Side-chain substitutions in a minibinder for a nuclear transport factor 2 family protein

The target is a nuclear transport factor 2 family protein: MDRASQAVRPAADLVRSYYQRVDAGDVDGVLDLFDPEAVYRRPGYEPMRGRDALNAFYRSERVIEHGTHTVVTVTEQLPRVAVSGEFTGTLRSGKQVSLEFADFFTVGTDGRFSHRETYFYSPLV

The starting minibinder, which is the first baseline: QSLEDAFRYSDAESRRRALRLLREFFGDAEVDLEAALRTARIIAGAFLPERSEEVLSDLEEIVRRRR

Backbone model:
Amino acid sequence: MDRASQAVRPAADLVRSYYQRVDAGDVDGVLDLFDPEAVYRRPGYEPMRGRDALNAFYRSERVIEHGTHTVVTVTEQLPRVAVSGEFTGTLRSGKQVSLEFADFFTVGTDGRFSHRETYFYSPLV
Amino acid sequence: QSLEDAFRYSDAESRRRALRLLREFFGDAEVDLEAALRTARIIAGAFLPERSEEVLSDLEEIVRRRR
């Protein structure tokens, strides 16, 4: 929203904005953070490549109906940013889940994510 | 097709990628150790139990070599 006010965003701020947008259900805002050819890898899916695949995933294919990410650690080792945190939410099946997650983002030279990879841990799985 | 299975990796390529990520982040002395250990524990738990032990063992070696 304020690209004009910052020439280069700190990578940690970009990552925190991702979680705010995805928790708000702002799919278009989430997609704006990704490079048009970005790749997302997560359990249960083949690698999702490009804007169309990400759009399909975030709009309709996600198993998560809604939830909240709580960020615990953010580690910058540019061009990568690693996140660890907690997620609580409701699946599209109606089940409630409480998970720990780790995300690895790669930030491209244009300040958008070129890659995201997610890991989940639940002791009750 | 199982929604419950959407939270675990089971393939060898994903494990290799995870170990590479762990080595890259844990090999940097500037990385906060507590954040690194939390992240590694989550990654190890994202796989089958035998794979989790392997990832944790690799992590211990990497941490011991940071300094």

All structures and binding effects described here are predicted by computer, and none has been measured in a laboratory.

What does serine in place of Arg17, in the binder's second helix, do? It is predicted to be tolerated, and the baseline stays. Arginine forms a salt bridge with target Glu117 but lies against the similarly charged target Arg41. Serine hydrogen-bonds to Glu117, and binder Ser14 and Ala18 gain hydrogen bonds to target Arg41 and Tyr119, respectively. These bonds and reduced repulsion may offset the lost bridge.

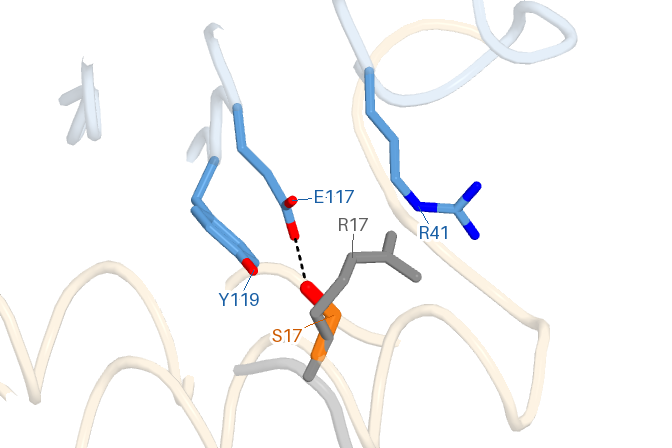
Serine (orange) in place of binder Arg17 (gray), with target Arg41, Glu117 and Tyr119 (blue). Each close-up shows one of several predicted models, with close polar atoms joined by dashes; a bond that most other predictions lack is treated as absent in the text.

How does histidine in place of Ala35, in the binder's third helix, fare? The candidate is level with the baseline by the score and is not kept. Alanine touches only target Thr73, while histidine also reaches Val74, Thr75, Ala82 and Val83 and hydrogen-bonds to Thr75 and Ser84. The cost of burying a polar ring may cancel these gains.

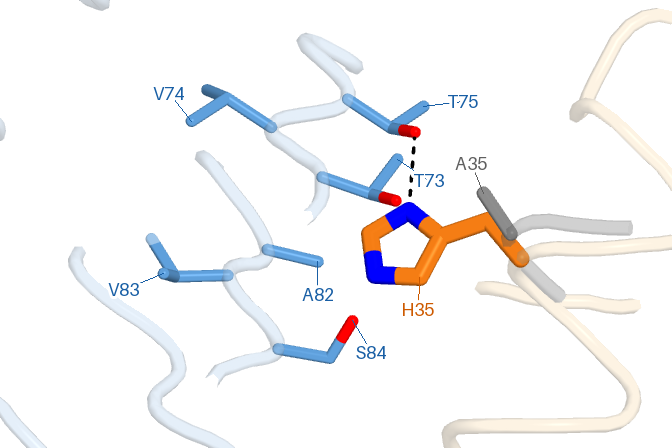
Histidine in place of binder Ala35, with target residues including Thr73, Thr75, Ala82 and Ser84.

What follows from phenylalanine in place of Val31, in a binder loop? The substitution is predicted to be neutral and is set aside. Valine rests on target Thr75, and the ring extends that contact to Gln77. Binder Asp5 also gains a backbone hydrogen bond with target Gly44, with no evident net benefit.

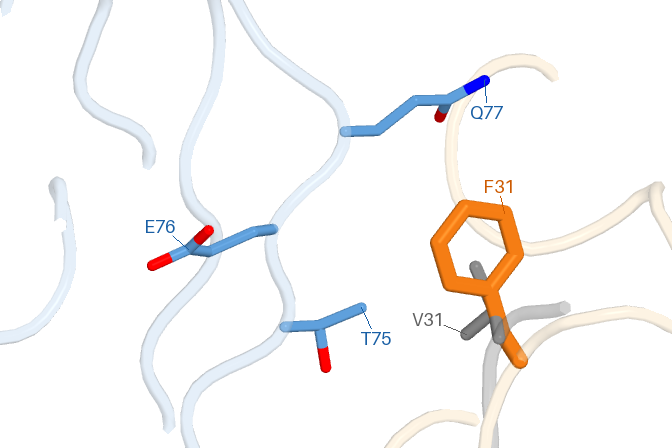
Phenylalanine in place of binder Val31, with target Thr75, Glu76 and Gln77.

Does tyrosine in place of Phe7, in the binder's first helix, matter? This is an equivalent predicted binder, so phenylalanine stays. The original ring lies among target Leu91, Leu99 and Phe120, and tyrosine keeps all but Leu91. Either aromatic side chain seems to suit this hydrophobic patch.

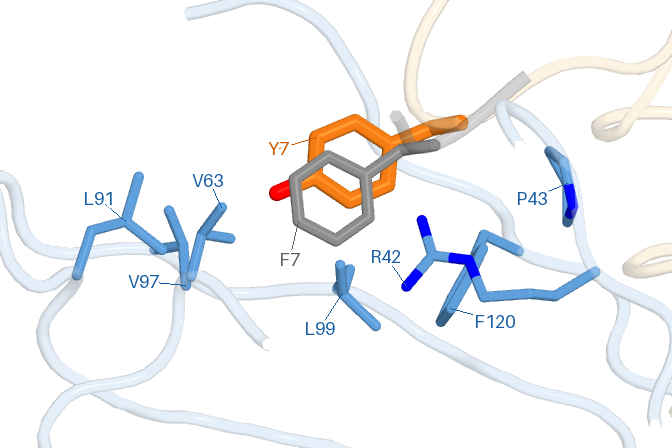
Tyrosine in place of binder Phe7, with target residues including Leu91, Leu99 and Phe120.

What happens with glutamine in place of Tyr9, in the loop after the binder's first helix? The substitution is predicted to be damaging and is dropped. Tyrosine nestles against target Arg42, Pro43 and Tyr119 and hydrogen-bonds to the backbone of Thr118. Glutamine makes no lasting contact, while binder Ala6 loses its backbone hydrogen bond to target Arg42 and binder Phe7 leaves target Leu99. The ring may anchor this whole stretch.

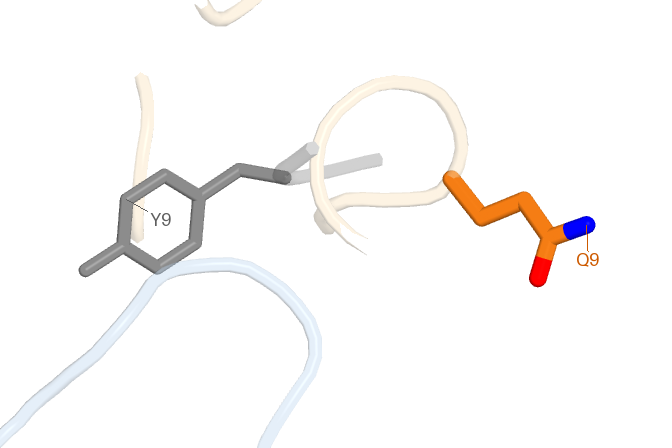
Glutamine in place of binder Tyr9, with the old binder overlaid on the new pose and no target residue near enough to draw.

And phenylalanine in place of binder Tyr9? It is predicted to be tolerated, though tyrosine remains in the baseline. The hydrogen bond to target Thr118 disappears, but the ring still meets Arg42, Pro43 and Tyr119, and binder Val31 gains contact with target Gln77. Set beside glutamine, this suggests that the ring matters more than the hydroxyl.

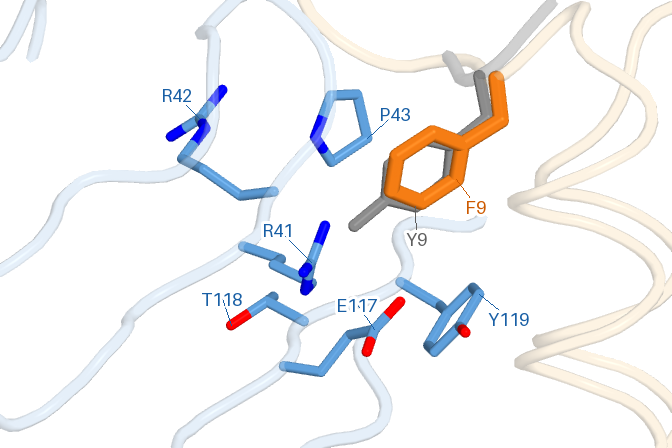
Phenylalanine in place of binder Tyr9, with target residues including Arg42, Pro43, Thr118 and Tyr119.

How does glutamine in place of binder Arg17 compare? By the score it is about equal, and arginine is retained. Glutamine trades the salt bridge with target Glu117 for a hydrogen bond and removes the positive charge beside target Arg41, which again bonds to binder Ser14. As with serine, a neutral partner for Glu117 appears sufficient.

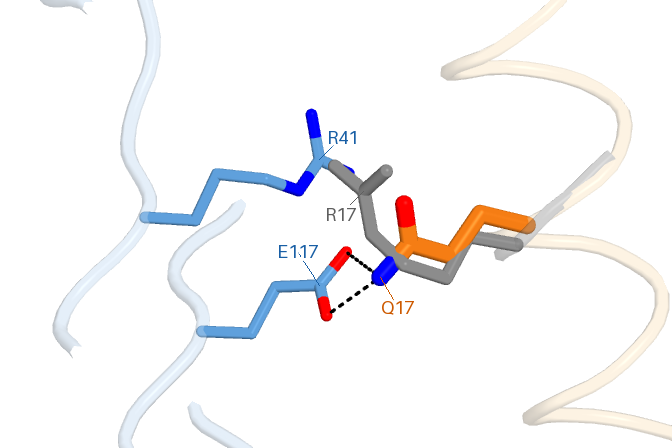
Glutamine in place of binder Arg17, with target Arg41 and Glu117.

What is the effect of tryptophan in place of Ala18, in the binder's second helix? The candidate is a poorer predicted binder and is discarded. Alanine sits against target Tyr119, whereas tryptophan only grazes it, and binder Arg17 loses its packing against target Glu117. The indole probably cannot fit where the methyl group does.

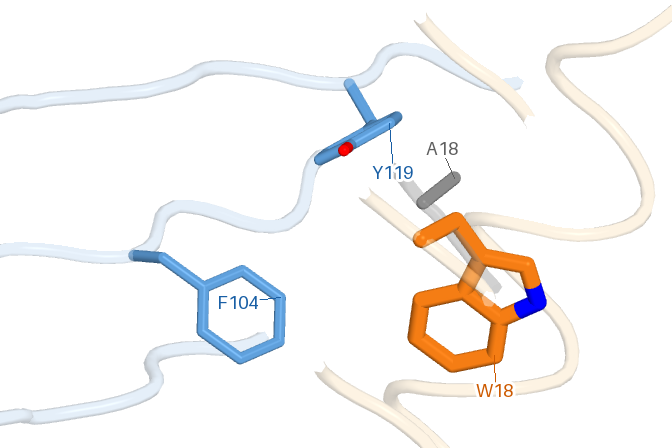
Tryptophan in place of binder Ala18, with target Phe104 and Tyr119.

What about tyrosine in place of Gly45, in the binder's third helix? This substitution is predicted to be tolerated but is not adopted. Glycine scarcely reaches target Phe120 and Tyr121, while tyrosine leans on Tyr121. There seems to be room for a ring here, though little reward for supplying one.

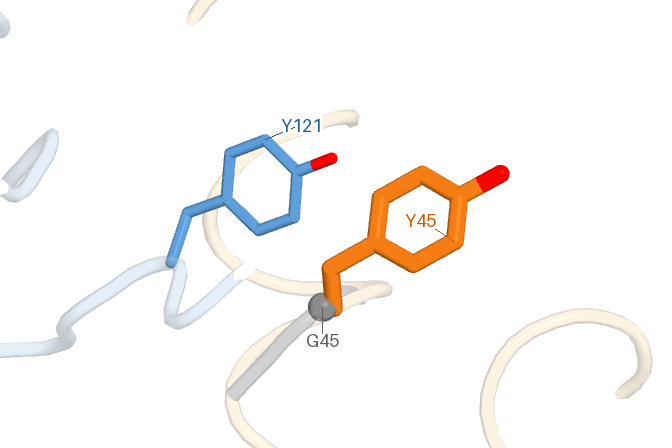
Tyrosine in place of binder Gly45, with target Tyr121.

How does the binder respond to valine in place of Phe25, in its second helix? The substitution is predicted to be advantageous, and this candidate becomes the baseline. Phenylalanine contacts target Gln77, Arg80, Val81, Ala82 and Phe104. Valine gives up Val81, keeps the rest and adds Thr75, while binder Leu21 gains contact with target Glu117. A more compact hydrophobic group may let the helix settle better against the target's strands.

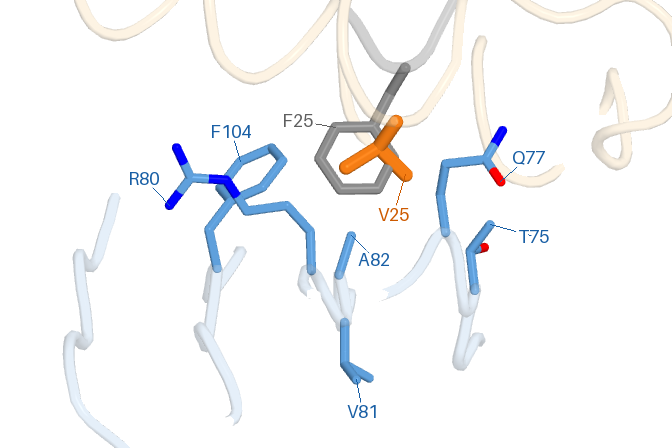
Valine in place of binder Phe25, with target Thr75, Gln77, Arg80, Val81, Ala82 and Phe104.

With Val25 carried forward, what does tyrosine in place of binder Arg17 do? The candidate is inferior by the score, so arginine stays. Tyrosine still lies against target Arg41 and Glu117 but has no polar bond to Glu117, which arginine, serine and glutamine all supply. That may explain the decline, although the binder's own Arg41 also loses its salt bridge with target Glu100.

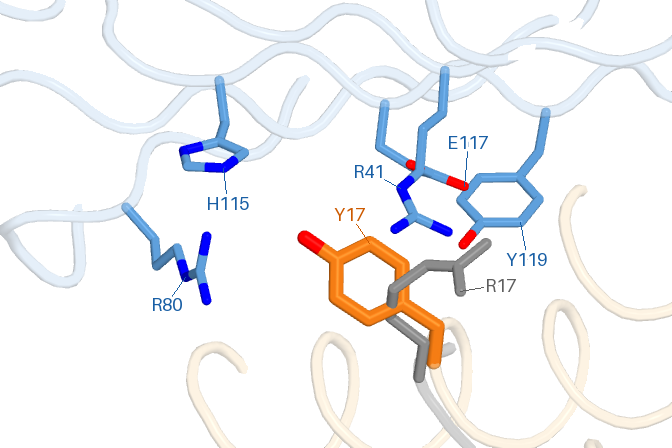
Tyrosine in place of binder Arg17, with target residues including Arg41 and Glu117.

What comes of glutamate in place of Ala46, in the binder's third helix? It makes a poorer predicted binder and is not retained. Alanine touches target Tyr119, and glutamate adds contact with Pro43 and a hydrogen bond to the Phe120 backbone. However, binder Phe7 loses target Phe120, and binder Tyr9 loses target Arg42 and Pro43. The longer side chain appears to compete with those rings for space.

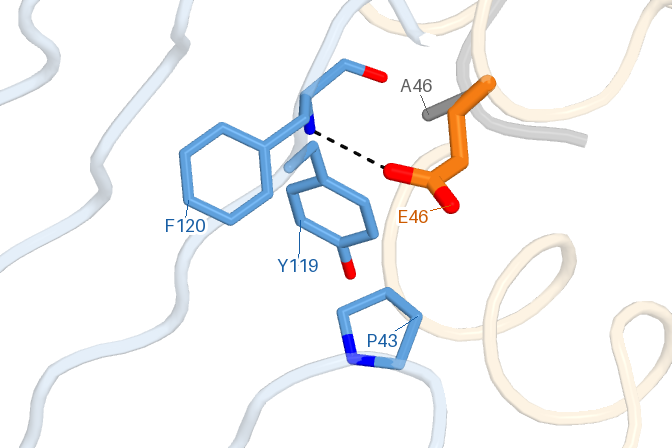
Glutamate in place of binder Ala46, with target Pro43, Tyr119 and Phe120.

How does asparagine in place of binder Tyr9 fare? It is predicted to be damaging, and tyrosine stays. Of the ring's contacts, only a faint brush with target Pro43 survives. Binder Phe26 and Thr39 also part from target Phe104, and binder Ala46 from target Tyr119, though binder Arg38 gains a salt bridge with target Glu86. Again, an amide seems unable to stand in for the ring.

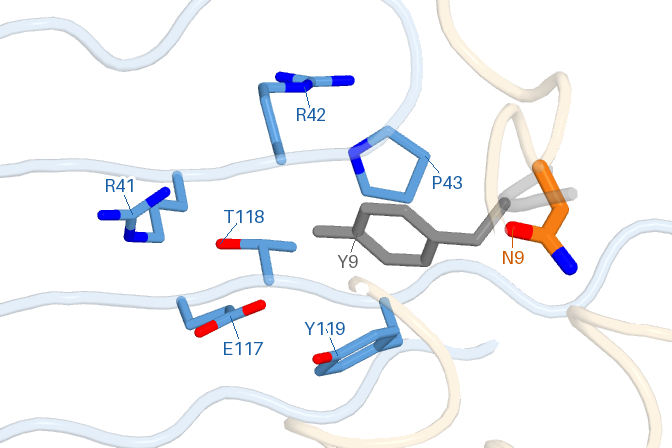
Asparagine in place of binder Tyr9, with target residues including Arg42, Pro43, Thr118 and Tyr119.

Does aspartate in place of Glu4, in the binder's first helix, make a difference? The candidate is a comparable predicted binder, leaving the baseline unchanged. Neither side chain holds a lasting contact with the target, which probably explains the result, even though binder Asp5 gains a backbone hydrogen bond with target Gly44.

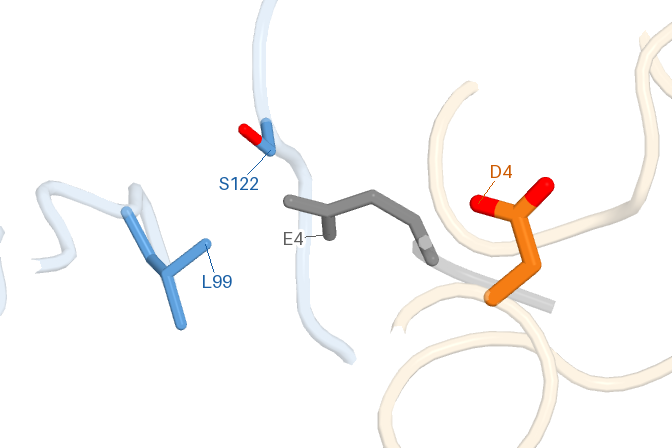
Aspartate in place of binder Glu4, with target Leu99 and Ser122.

What happens with tryptophan in place of Ile43, in the binder's third helix? This is a far poorer predicted binder and is rejected. Isoleucine fits against target Phe104 and Tyr119, but tryptophan finds no stable contact, and binder Phe26 loses Phe104 too. New contacts from binder Phe7 to target Leu91, and from binder Arg38 to target Gly85 and Glu86, do not compensate. The site is probably too tight for an indole.

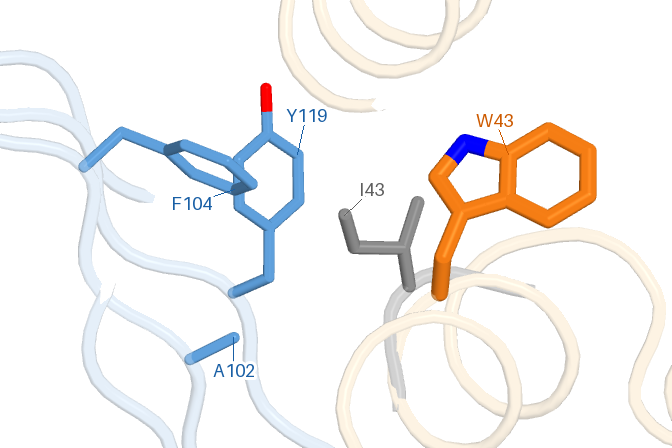
Tryptophan in place of binder Ile43, with target Ala102, Phe104 and Tyr119.

What does asparagine in place of Asp28, in a binder loop, change? The substitution is predicted to be neutral, and aspartate is kept. In this comparison both side chains only skim target Gln77, so the negative charge seems to contribute little.

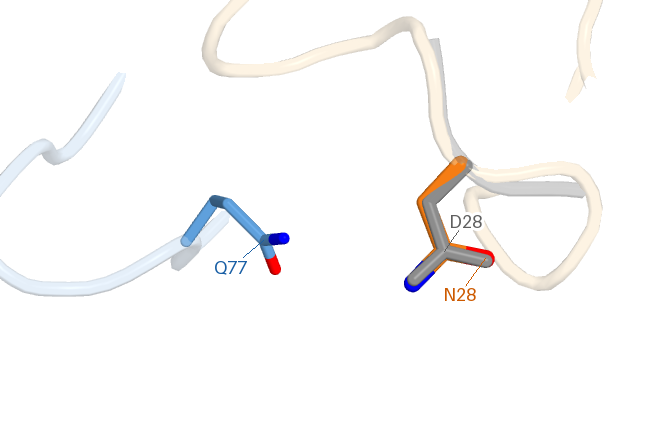
Asparagine in place of binder Asp28, with target Gln77.

How does valine in place of Glu24, in the binder's second helix, compare? It roughly ties with the baseline by the score and is not carried forward. The salt bridge with target Arg80 gives way to nonpolar contact with the same residue, while binder Leu21 loses Arg80 and binder Val25 loses target Ala82. The bridge appears replaceable.

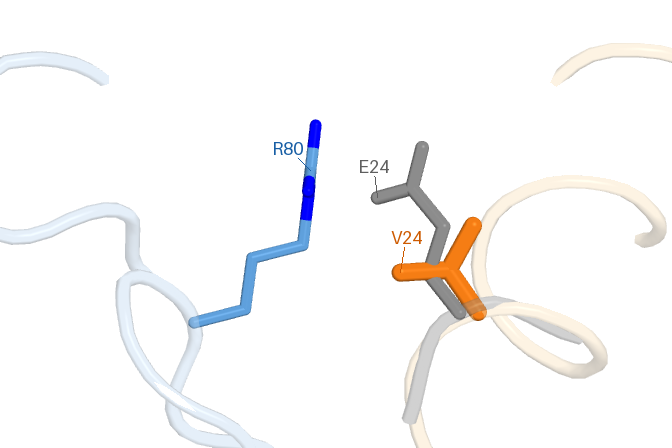
Valine in place of binder Glu24, with target Arg80.

And phenylalanine in place of binder Ala46? By the score the candidate is inferior, so alanine remains. The ring keeps target Tyr119 and adds Pro43 and Phe120, but binder Phe7 and Tyr9 lose the same contacts as with glutamate. Gains elsewhere, including a salt bridge from binder Arg38 to target Glu86, do not make up for this. Similar losses from such different side chains point to size as the problem.

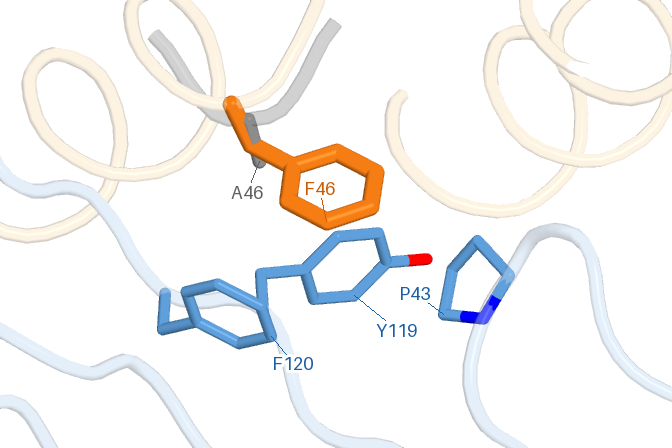
Phenylalanine in place of binder Ala46, with target Pro43, Tyr119 and Phe120.

What is the effect of phenylalanine in place of Leu22, in the binder's second helix? It is predicted to be strongly advantageous and joins the baseline. Both side chains only graze target Phe104. Elsewhere, binder Val31 gains contact with target Gln77, and binder Ile42 loses target Tyr121. These small shifts do not explain so large a gain.

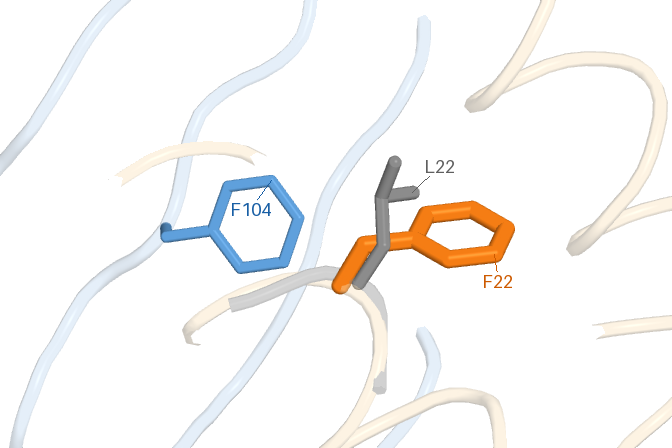
Phenylalanine in place of binder Leu22, with target Phe104.

The best design overall has valine in place of Phe25 and phenylalanine in place of Leu22. It is a far better predicted binder than the start, with a confidently modelled interface.

Its sequence: QSLEDAFRYSDAESRRRALRLFREVFGDAEVDLEAALRTARIIAGAFLPERSEEVLSDLEEIVRRRR

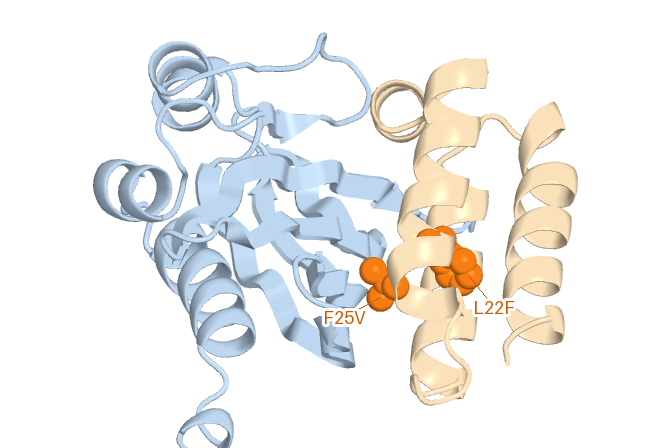
The whole final complex, with the target pale blue, the binder pale orange and the side chains of binder Phe22 and Val25 as orange spheres.

The predictions favor a binder that covers the target's strands around Phe104 and Tyr119 with hydrophobic side chains of fitting size. Binder Leu21, Val25, Phe26, Ile42 and Ile43 form much of this surface. Valine is preferred to phenylalanine at binder position 25, and phenylalanine to leucine at 22. Position 9 calls for an aromatic ring against target Arg42, Pro43 and Tyr119, while position 7 accepts phenylalanine or tyrosine.

Among polar contacts, the predictions favor a side chain at binder position 17 that bonds to target Glu117, whether charged or neutral. Binder Arg38 and Arg41 form salt bridges with target Glu100, although neither is tested by substitution. The substitutions to avoid in the binder are amides at 9, tyrosine at 17, tryptophan at 18 or 43, and large side chains at 46, where added contacts appear to come at the expense of those made by Phe7 and Tyr9.